Designing a nanobody against a polymerase nucleotidyl transferase domain-containing protein

The target is a polymerase nucleotidyl transferase domain-containing protein, possibly just one domain of it, with this sequence: MNRENLVRTIKEILQSSGIKKAYLFGSFARNEKKYHDIDIAIKPPKDFSLLDLAHLENVLEDKTNKKIDIGTIDSIHPLVKKYVKKDLIALL

The starting nanobody, numbered sequentially along its chain, is: QVQLVESGGGLVQPRGSLRLSCAASGFFSSIFAVSWYRQAPGKEREMVSTIYFRSGRTNYSDSVKGRFTISRDNAKNTVYLHMNSLKPEDTAVYYCNADTIRGSPWGQGTQVTVSS

Modelled complex:
Amino acid sequence: MNRENLVRTIKEILQSSGIKKAYLFGSFARNEKKYHDIDIAIKPPKDFSLLDLAHLENVLEDKTNKKIDIGTIDSIHPLVKKYVKKDLIALL
Amino acid sequence: QVQLVESGGGLVQPRGSLRLSCAASGFFSSIFAVSWYRQAPGKEREMVSTIYFRSGRTNYSDSVKGRFTISRDNAKNTVYLHMNSLKPEDTAVYYCNADTIRGSPWGQGTQVTVSS
């Protein structure tokens, strides 16, 4: 699955899960040829549990056949946040 | 809770056609994608086709592109797999799988057998 189709699939699943703000970051966001994970930061909807996040990650992995690392934008550690801000590409 | 029931499997000759149905009950509006998978004896379950409910986008494995078509009927809460130009290699149990926010339940499967 090419980058464009990966991004479309990710957007579809995130939108269907009620997420209104999400970003790519890391090596995939930088369009690097070699990456291990697709890194996603979301603003979770109200009452979105850790179990919901884990299930969402599983659905994304099943549909993309890629390793997905998903987290909330507010939970990103301050030092990592510095690097994440430079790489952010809006998904939603 | 979403419950899925597959139907429409059977014995068919090569180059024949079948239509599989995946009828959904319960919280149908919570489903955002339905996929068909298949598993032949001694093989891993493999994806066949997916339909995304929000956009209507479809996806097919390379082995079925041009032969199979996935569609849905919202009025009947049913997703179909139209299978044409069937080959002995298509022999498998076919399962539907529905993705929701809370989980991804499976149907019990329907057998498709393409005679040689």

All structures and effects on binding here are computed, reflecting a model's judgment of the interface, and none is measured.

What happens when the nanobody's Ser30, in CDR1, changes to Asp?

Result: The change is predicted to destabilize the complex severely, and the model can no longer place the nanobody with confidence. Ser30 has no lasting contact with the target, so no broken interaction explains this. The added negative charge may disturb the loop, but that is a guess. The starting sequence remains the working design.

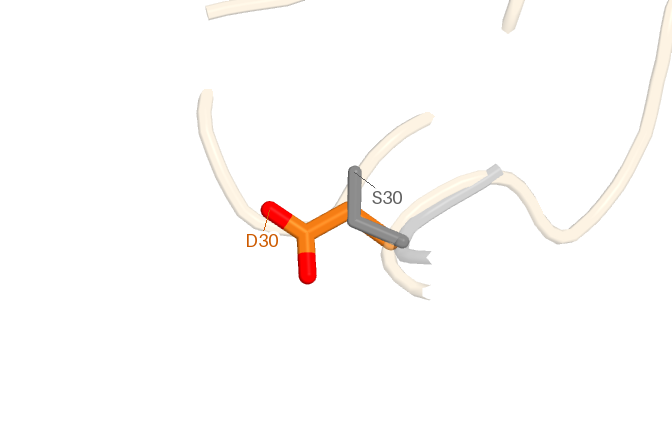
Ser30 to Asp, overlaid on the earlier pose with no target residue near enough to draw; in the close-ups, the old side chain is gray, the new one orange and target residues blue. Throughout, dashed lines are the polar contacts of just the one model drawn; the text goes by what most predictions agree on, which may be fewer bonds.

How does the design fare if Gly103, in the nanobody's CDR3, changes to Val?

Result: This is predicted to boost binding, and Val103 joins the working design. Gly103 makes a backbone hydrogen bond to the target's His55, and valine keeps it. The new contact appears next door, where the nanobody's Ser104 now also hydrogen bonds to His55. Valine allows far fewer backbone conformations than glycine, so it may hold the loop in a shape that suits the histidine.

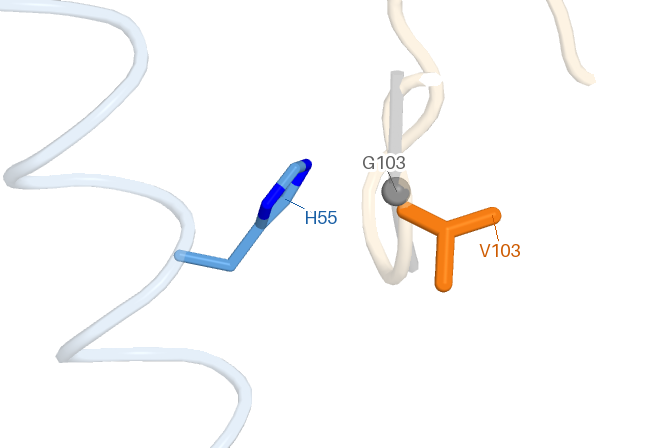
Gly103 to Val, with the target's His55.

With Val103 in place, what does changing the nanobody's Arg54 to Phe do in CDR2?

Result: The variant is predicted to bind worse and is dropped. In the working design, Arg54 forms a salt bridge with the target's Glu12 and both hydrogen bonds to and rests against its Gln15. Phenylalanine only grazes the target's Glu12 and Ser16. The nanobody's Arg57 picks up a salt bridge to Glu12, but a large nonpolar ring seems a poor match for this polar patch.

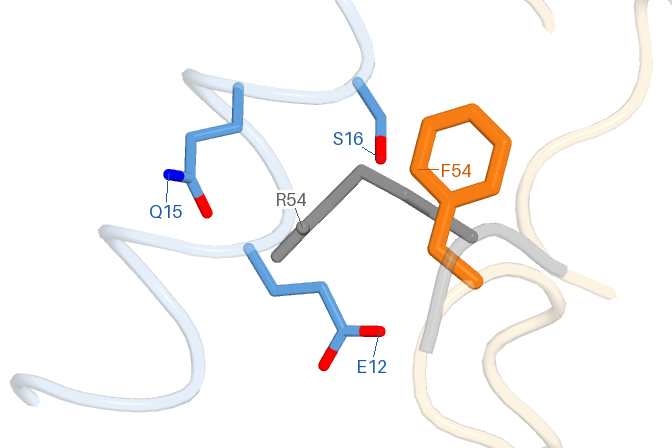
Arg54 to Phe, with the target's Glu12, Gln15 and Ser16.

Back in CDR3, what follows when the nanobody's Ser104 changes to Val?

Result: The change is predicted to be very harmful, leaving no reliable model of the complex. The working design keeps Ser104, which hydrogen bonds to the target's His55. Valine has no hydroxyl to offer the histidine, and its branched side chain needs more room. Either difference could be responsible.

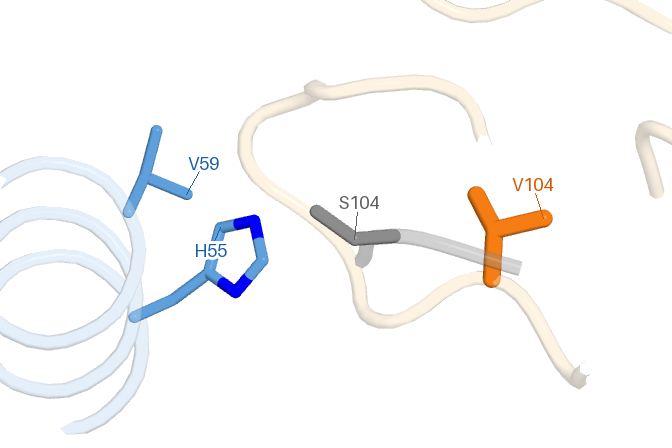
Ser104 to Val, overlaid on the earlier pose, with the target's His55 and Val59.

What is the effect of changing Ser55 to Tyr in the nanobody's CDR2?

Result: Binding is predicted to diminish sharply, with no trustworthy binding pose, so the change is discarded. Ser55 hydrogen bonds to the target's Glu12. Tyrosine also carries a hydroxyl, but at the far end of a bulky ring, where it probably cannot meet the glutamate in the same way.

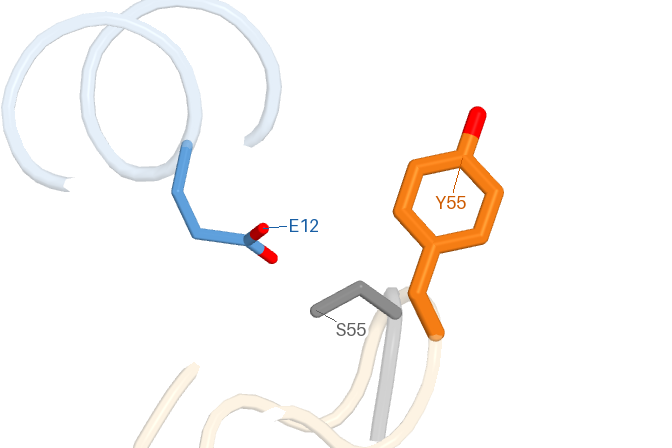
Ser55 to Tyr, overlaid on the earlier pose, with the target's Glu12.

How does the complex respond when Ile101, in the nanobody's CDR3, changes to Thr?

Result: The change is predicted to be strongly deleterious, and the nanobody's placement becomes uncertain. Ile101, which stays, lies against the target's Ser17. Threonine is branched like isoleucine but smaller and more polar. This suggests that the site needs nonpolar bulk, even though the neighboring target residue is a serine.

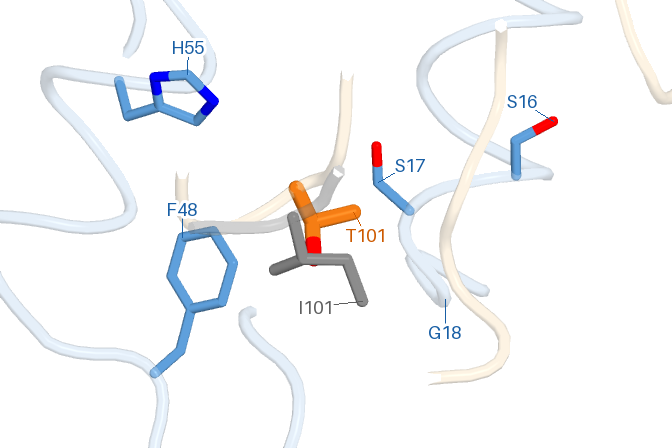
Ile101 to Thr, with the target's Ser16, Ser17, Gly18, Phe48 and His55.

What if the nanobody's Arg57, in CDR2, changes to Pro?

Result: The variant is predicted to bind far worse, with no dependable pose, and is set aside. Arg57 hydrogen bonds to the target's Thr9 and leans on its Arg8, which brings like charges close together. Proline removes that charge, but it also has little reach, lacks a backbone NH and restricts the chain. It may give up the useful contacts and distort CDR2 as well.

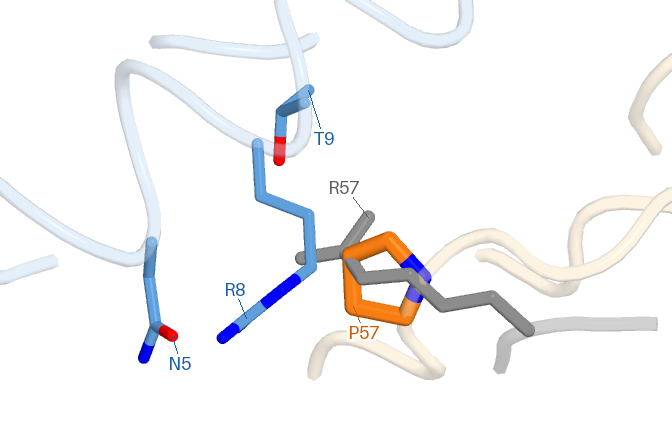
Arg57 to Pro, with the target's Asn5, Arg8 and Thr9.

What comes of changing the nanobody's Val103 to Leu in CDR3?

Result: The change is predicted to be neutral, so the working design keeps valine. Leucine makes the same backbone hydrogen bond to the target's His55. Since the contact runs through the main chain, the exact side chain may matter little. Both residues restrain the backbone more than glycine does, which could be the useful property they share.

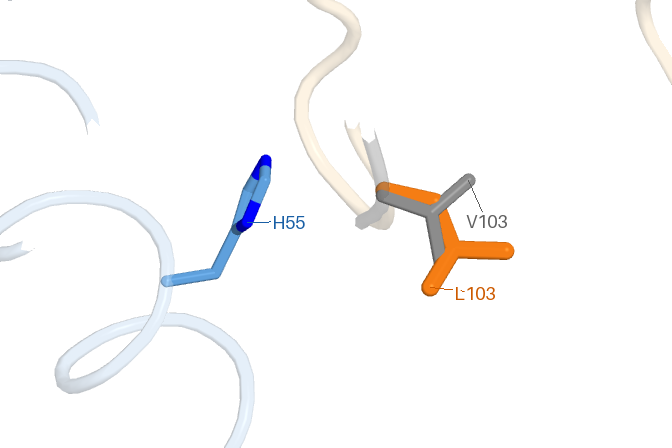
Val103 to Leu, with the target's His55.

How does the design respond if the nanobody's Ser55 changes to Gly?

Result: This is predicted to destabilize the complex greatly, and serine stays. The hydrogen bond to the target's Glu12 gives way to a faint contact. Elsewhere, the nanobody's Ser35 loses its hydrogen bond to the target's Lys63. Removing a small hydroxyl in CDR2 thus seems to affect how the nanobody sits across the wider interface.

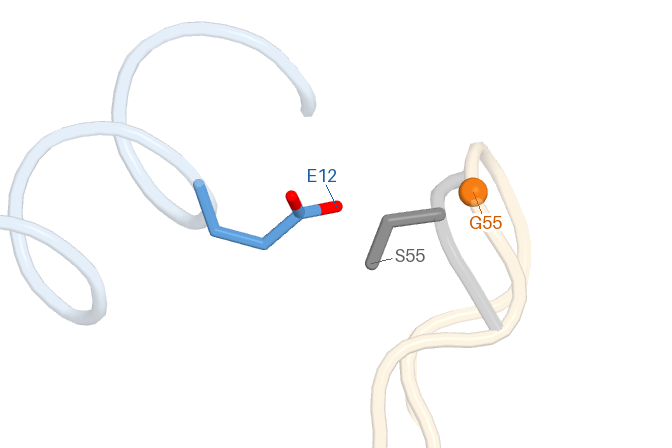
Ser55 to Gly, with the target's Glu12.

What happens when the nanobody's Arg57 changes to Lys?

Result: The change is predicted to diminish binding and is not kept. Where arginine lies along the target's Arg8 and hydrogen bonds to its Thr9, lysine only brushes them. It retains the positive charge but lacks arginine's broad, flat guanidinium group. Together with the proline result, this suggests that surface contact matters more here than charge does.

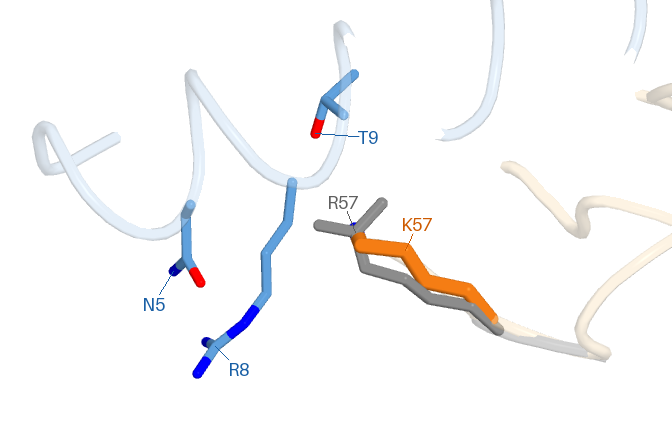
Arg57 to Lys, with the target's Asn5, Arg8 and Thr9.

And if the nanobody's Arg54 changes to Gln?

Result: This one is predicted to be harmless but brings no gain, so Arg54 remains. Glutamine gives up the salt bridge to the target's Glu12 and the contacts with its Gln15, and makes only slight contact with Glu12 and Ser16. The nanobody's Arg57 again takes over the salt bridge.

Phenylalanine shows the same pattern of contacts yet fares worse, so the contacts alone do not explain the difference. A flexible polar side chain may simply be more comfortable here than an aromatic ring.

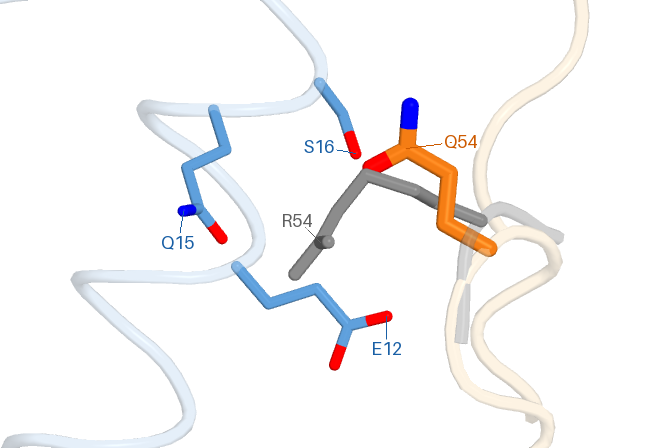
Arg54 to Gln, with the target's Glu12, Gln15 and Ser16.

In the nanobody's CDR3, what is the outcome of changing Thr100 to Tyr?

Result: The change is predicted to be deleterious, and the working design is unaltered. The backbone hydrogen bond from position 100 to the target's His55 survives, but the neighboring Ile101 loses its contact with the target's Ser17. The larger ring may shift the loop enough to pull the isoleucine away. That reading agrees with the step that changes Ile101 directly.

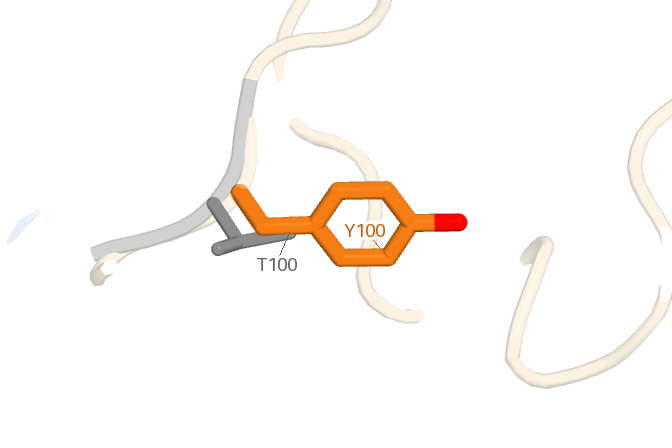
Thr100 to Tyr, with no target residue near enough to draw.

What does the model make of changing the nanobody's Ser55 to Asn?

Result: The variant is predicted to bind much worse and is not carried forward. Asparagine still hydrogen bonds to the target's Glu12, yet the nanobody's Ser35 again loses its bond to the target's Lys63. Keeping a bond to Glu12 is therefore not enough. Since tyrosine, glycine and asparagine all fare badly, the likely requirement is serine's particular combination of small size and a hydroxyl close to the backbone.

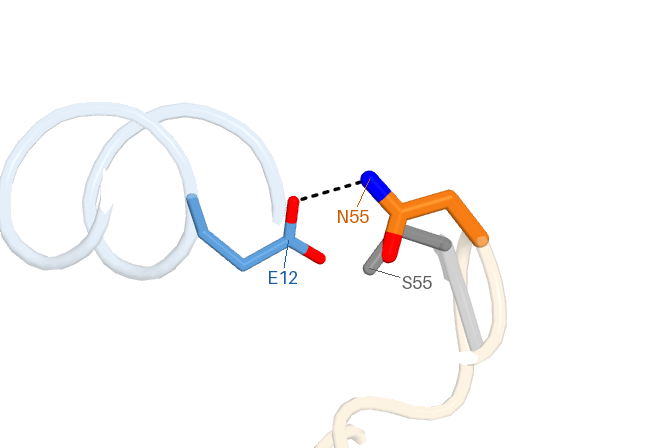
Ser55 to Asn, with the target's Glu12.

What follows when Asp99, in the nanobody's CDR3, changes to Ile?

Result: The change is predicted to be highly harmful, and no convincing arrangement of the complex emerges. Asp99 is retained. It forms a salt bridge with the target's Lys63, which isoleucine cannot do. A hydrocarbon side chain probably leaves the lysine's positive charge poorly compensated within the interface.

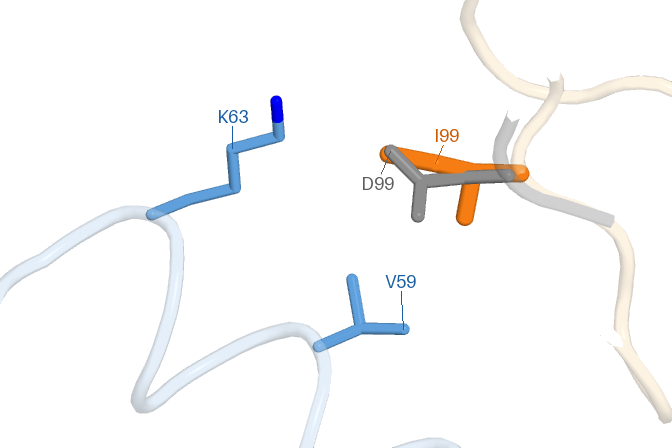
Asp99 to Ile, with the target's Val59 and Lys63.

How does the design fare when the nanobody's Ser35, at the end of CDR1, changes to Ala?

Result: Binding is predicted to diminish steeply, and the model cannot settle on a pose, so Ser35 stays. The serine hydrogen bonds to the target's Lys63. Alanine differs only in lacking the hydroxyl, which points to that group as an important partner for the lysine, alongside the nanobody's Asp99.

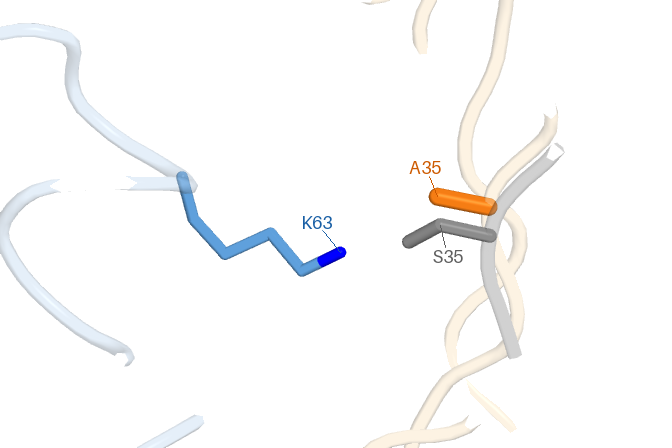
Ser35 to Ala, with the target's Lys63.

What if the same Ser35 changes to Gln?

Result: This too is predicted to destabilize the complex severely, again without a reliable pose, and it is discarded. Glutamine could in principle accept a hydrogen bond from the target's Lys63, but it is much longer than serine. Taken with the alanine result, this suggests that the position needs a polar group on a short side chain.

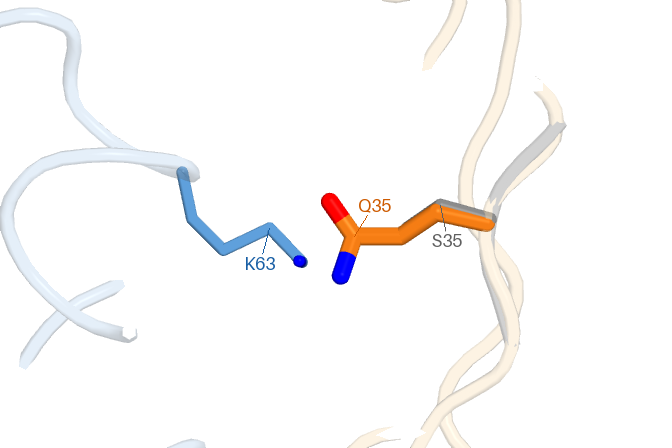
Ser35 to Gln, overlaid on the earlier pose, with the target's Lys63.

What is the effect of changing Tyr52 to Ile in the nanobody's CDR2?

Result: The change is predicted to be severely deleterious, leaving the binding pose in doubt. The working design keeps Tyr52, which lies against Glu12 and Ile13 on a target helix. Isoleucine is hydrophobic, but it is shorter and has neither a flat ring nor a hydroxyl. It probably cannot cover the same stretch of helix.

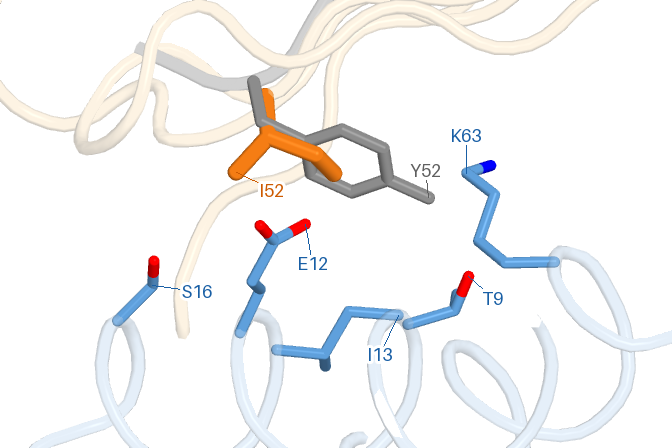
Tyr52 to Ile, with the target's Thr9, Glu12, Ile13, Ser16 and Lys63.

What happens when the nanobody's Arg57 changes to Phe?

Result: The change is predicted to be beneficial, and Phe57 enters the working design. The ring rests against the target's Arg8 and Thr9. The hydrogen bond to Thr9 is lost, but so is the close approach of like charges.

An aromatic face can pair favorably with an arginine side chain, which may contribute here. Phenylalanine appears to supply a broad contact surface, which lysine and proline lack, without arginine's repulsion.

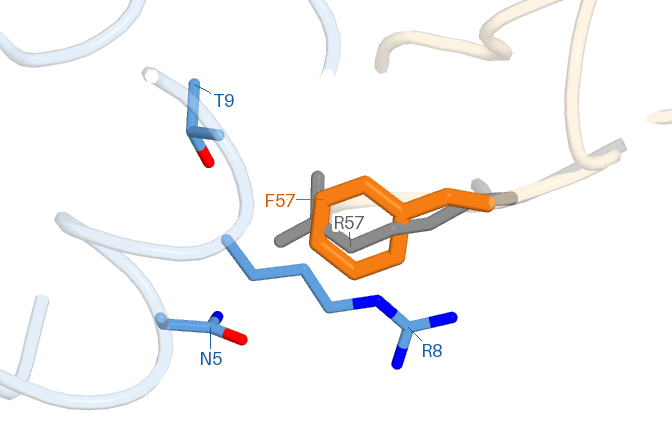
Arg57 to Phe, with the target's Asn5, Arg8 and Thr9.

The best design overall carries Gly103 to Val and Arg57 to Phe. It is predicted to bind far better than the starting nanobody, and its interface is modelled with confidence. Its sequence is: QVQLVESGGGLVQPRGSLRLSCAASGFFSSIFAVSWYRQAPGKEREMVSTIYFRSGFTNYSDSVKGRFTISRDNAKNTVYLHMNSLKPEDTAVYYCNADTIRVSPWGQGTQVTVSS

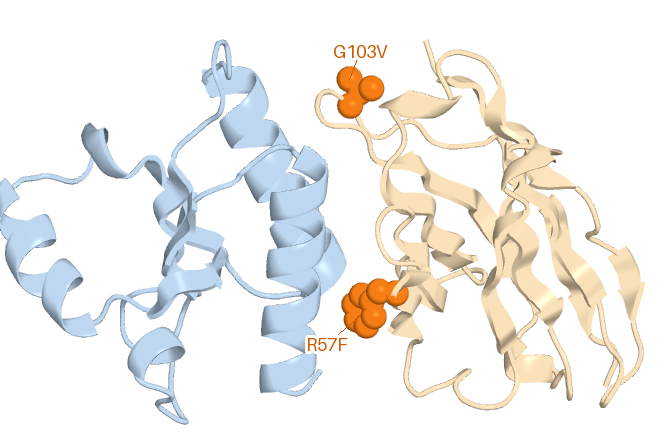
The whole final complex, with the target in pale blue, the nanobody in pale orange and the side chains that differ from the start as orange spheres.

The predictions favor a binder that fits closely against this target's largely helical surface. Around the target's Lys63, they favor an acidic side chain at nanobody position 99 and a short hydroxyl-bearing one at 35. The nanobody's Tyr37 and Thr50 also contact this lysine in the final model, though neither is varied here.

Along the target helix carrying Arg8, Thr9, Glu12 and Ile13, the predictions favor aromatic rings at nanobody positions 52 and 57 and serine at 55. Position 54 accepts arginine or glutamine, although glutamine is tested only while Arg57 is present to pair with the target's Glu12.

Near the target's His55 and Ser17, the favored CDR3 has a compact Thr100, a nonpolar Ile101, valine or leucine at 103, and Ser104 as a hydrogen-bonding partner. Further modelled contacts remain untested: the nanobody's Phe32 against the target's Ile13, Ser16 and Val59, its Asn59 with the target's Asn5 and Thr9, and its Arg102 with the target's Asp52.

The predictions argue against positive charge or proline at nanobody position 57, aromatic bulk at 54 or 100, and aspartate at 30. They also strongly disfavor removing or resizing the small polar side chains at 35, 55 and 104, or giving up the charge at 99, the ring at 52 or the nonpolar bulk at 101.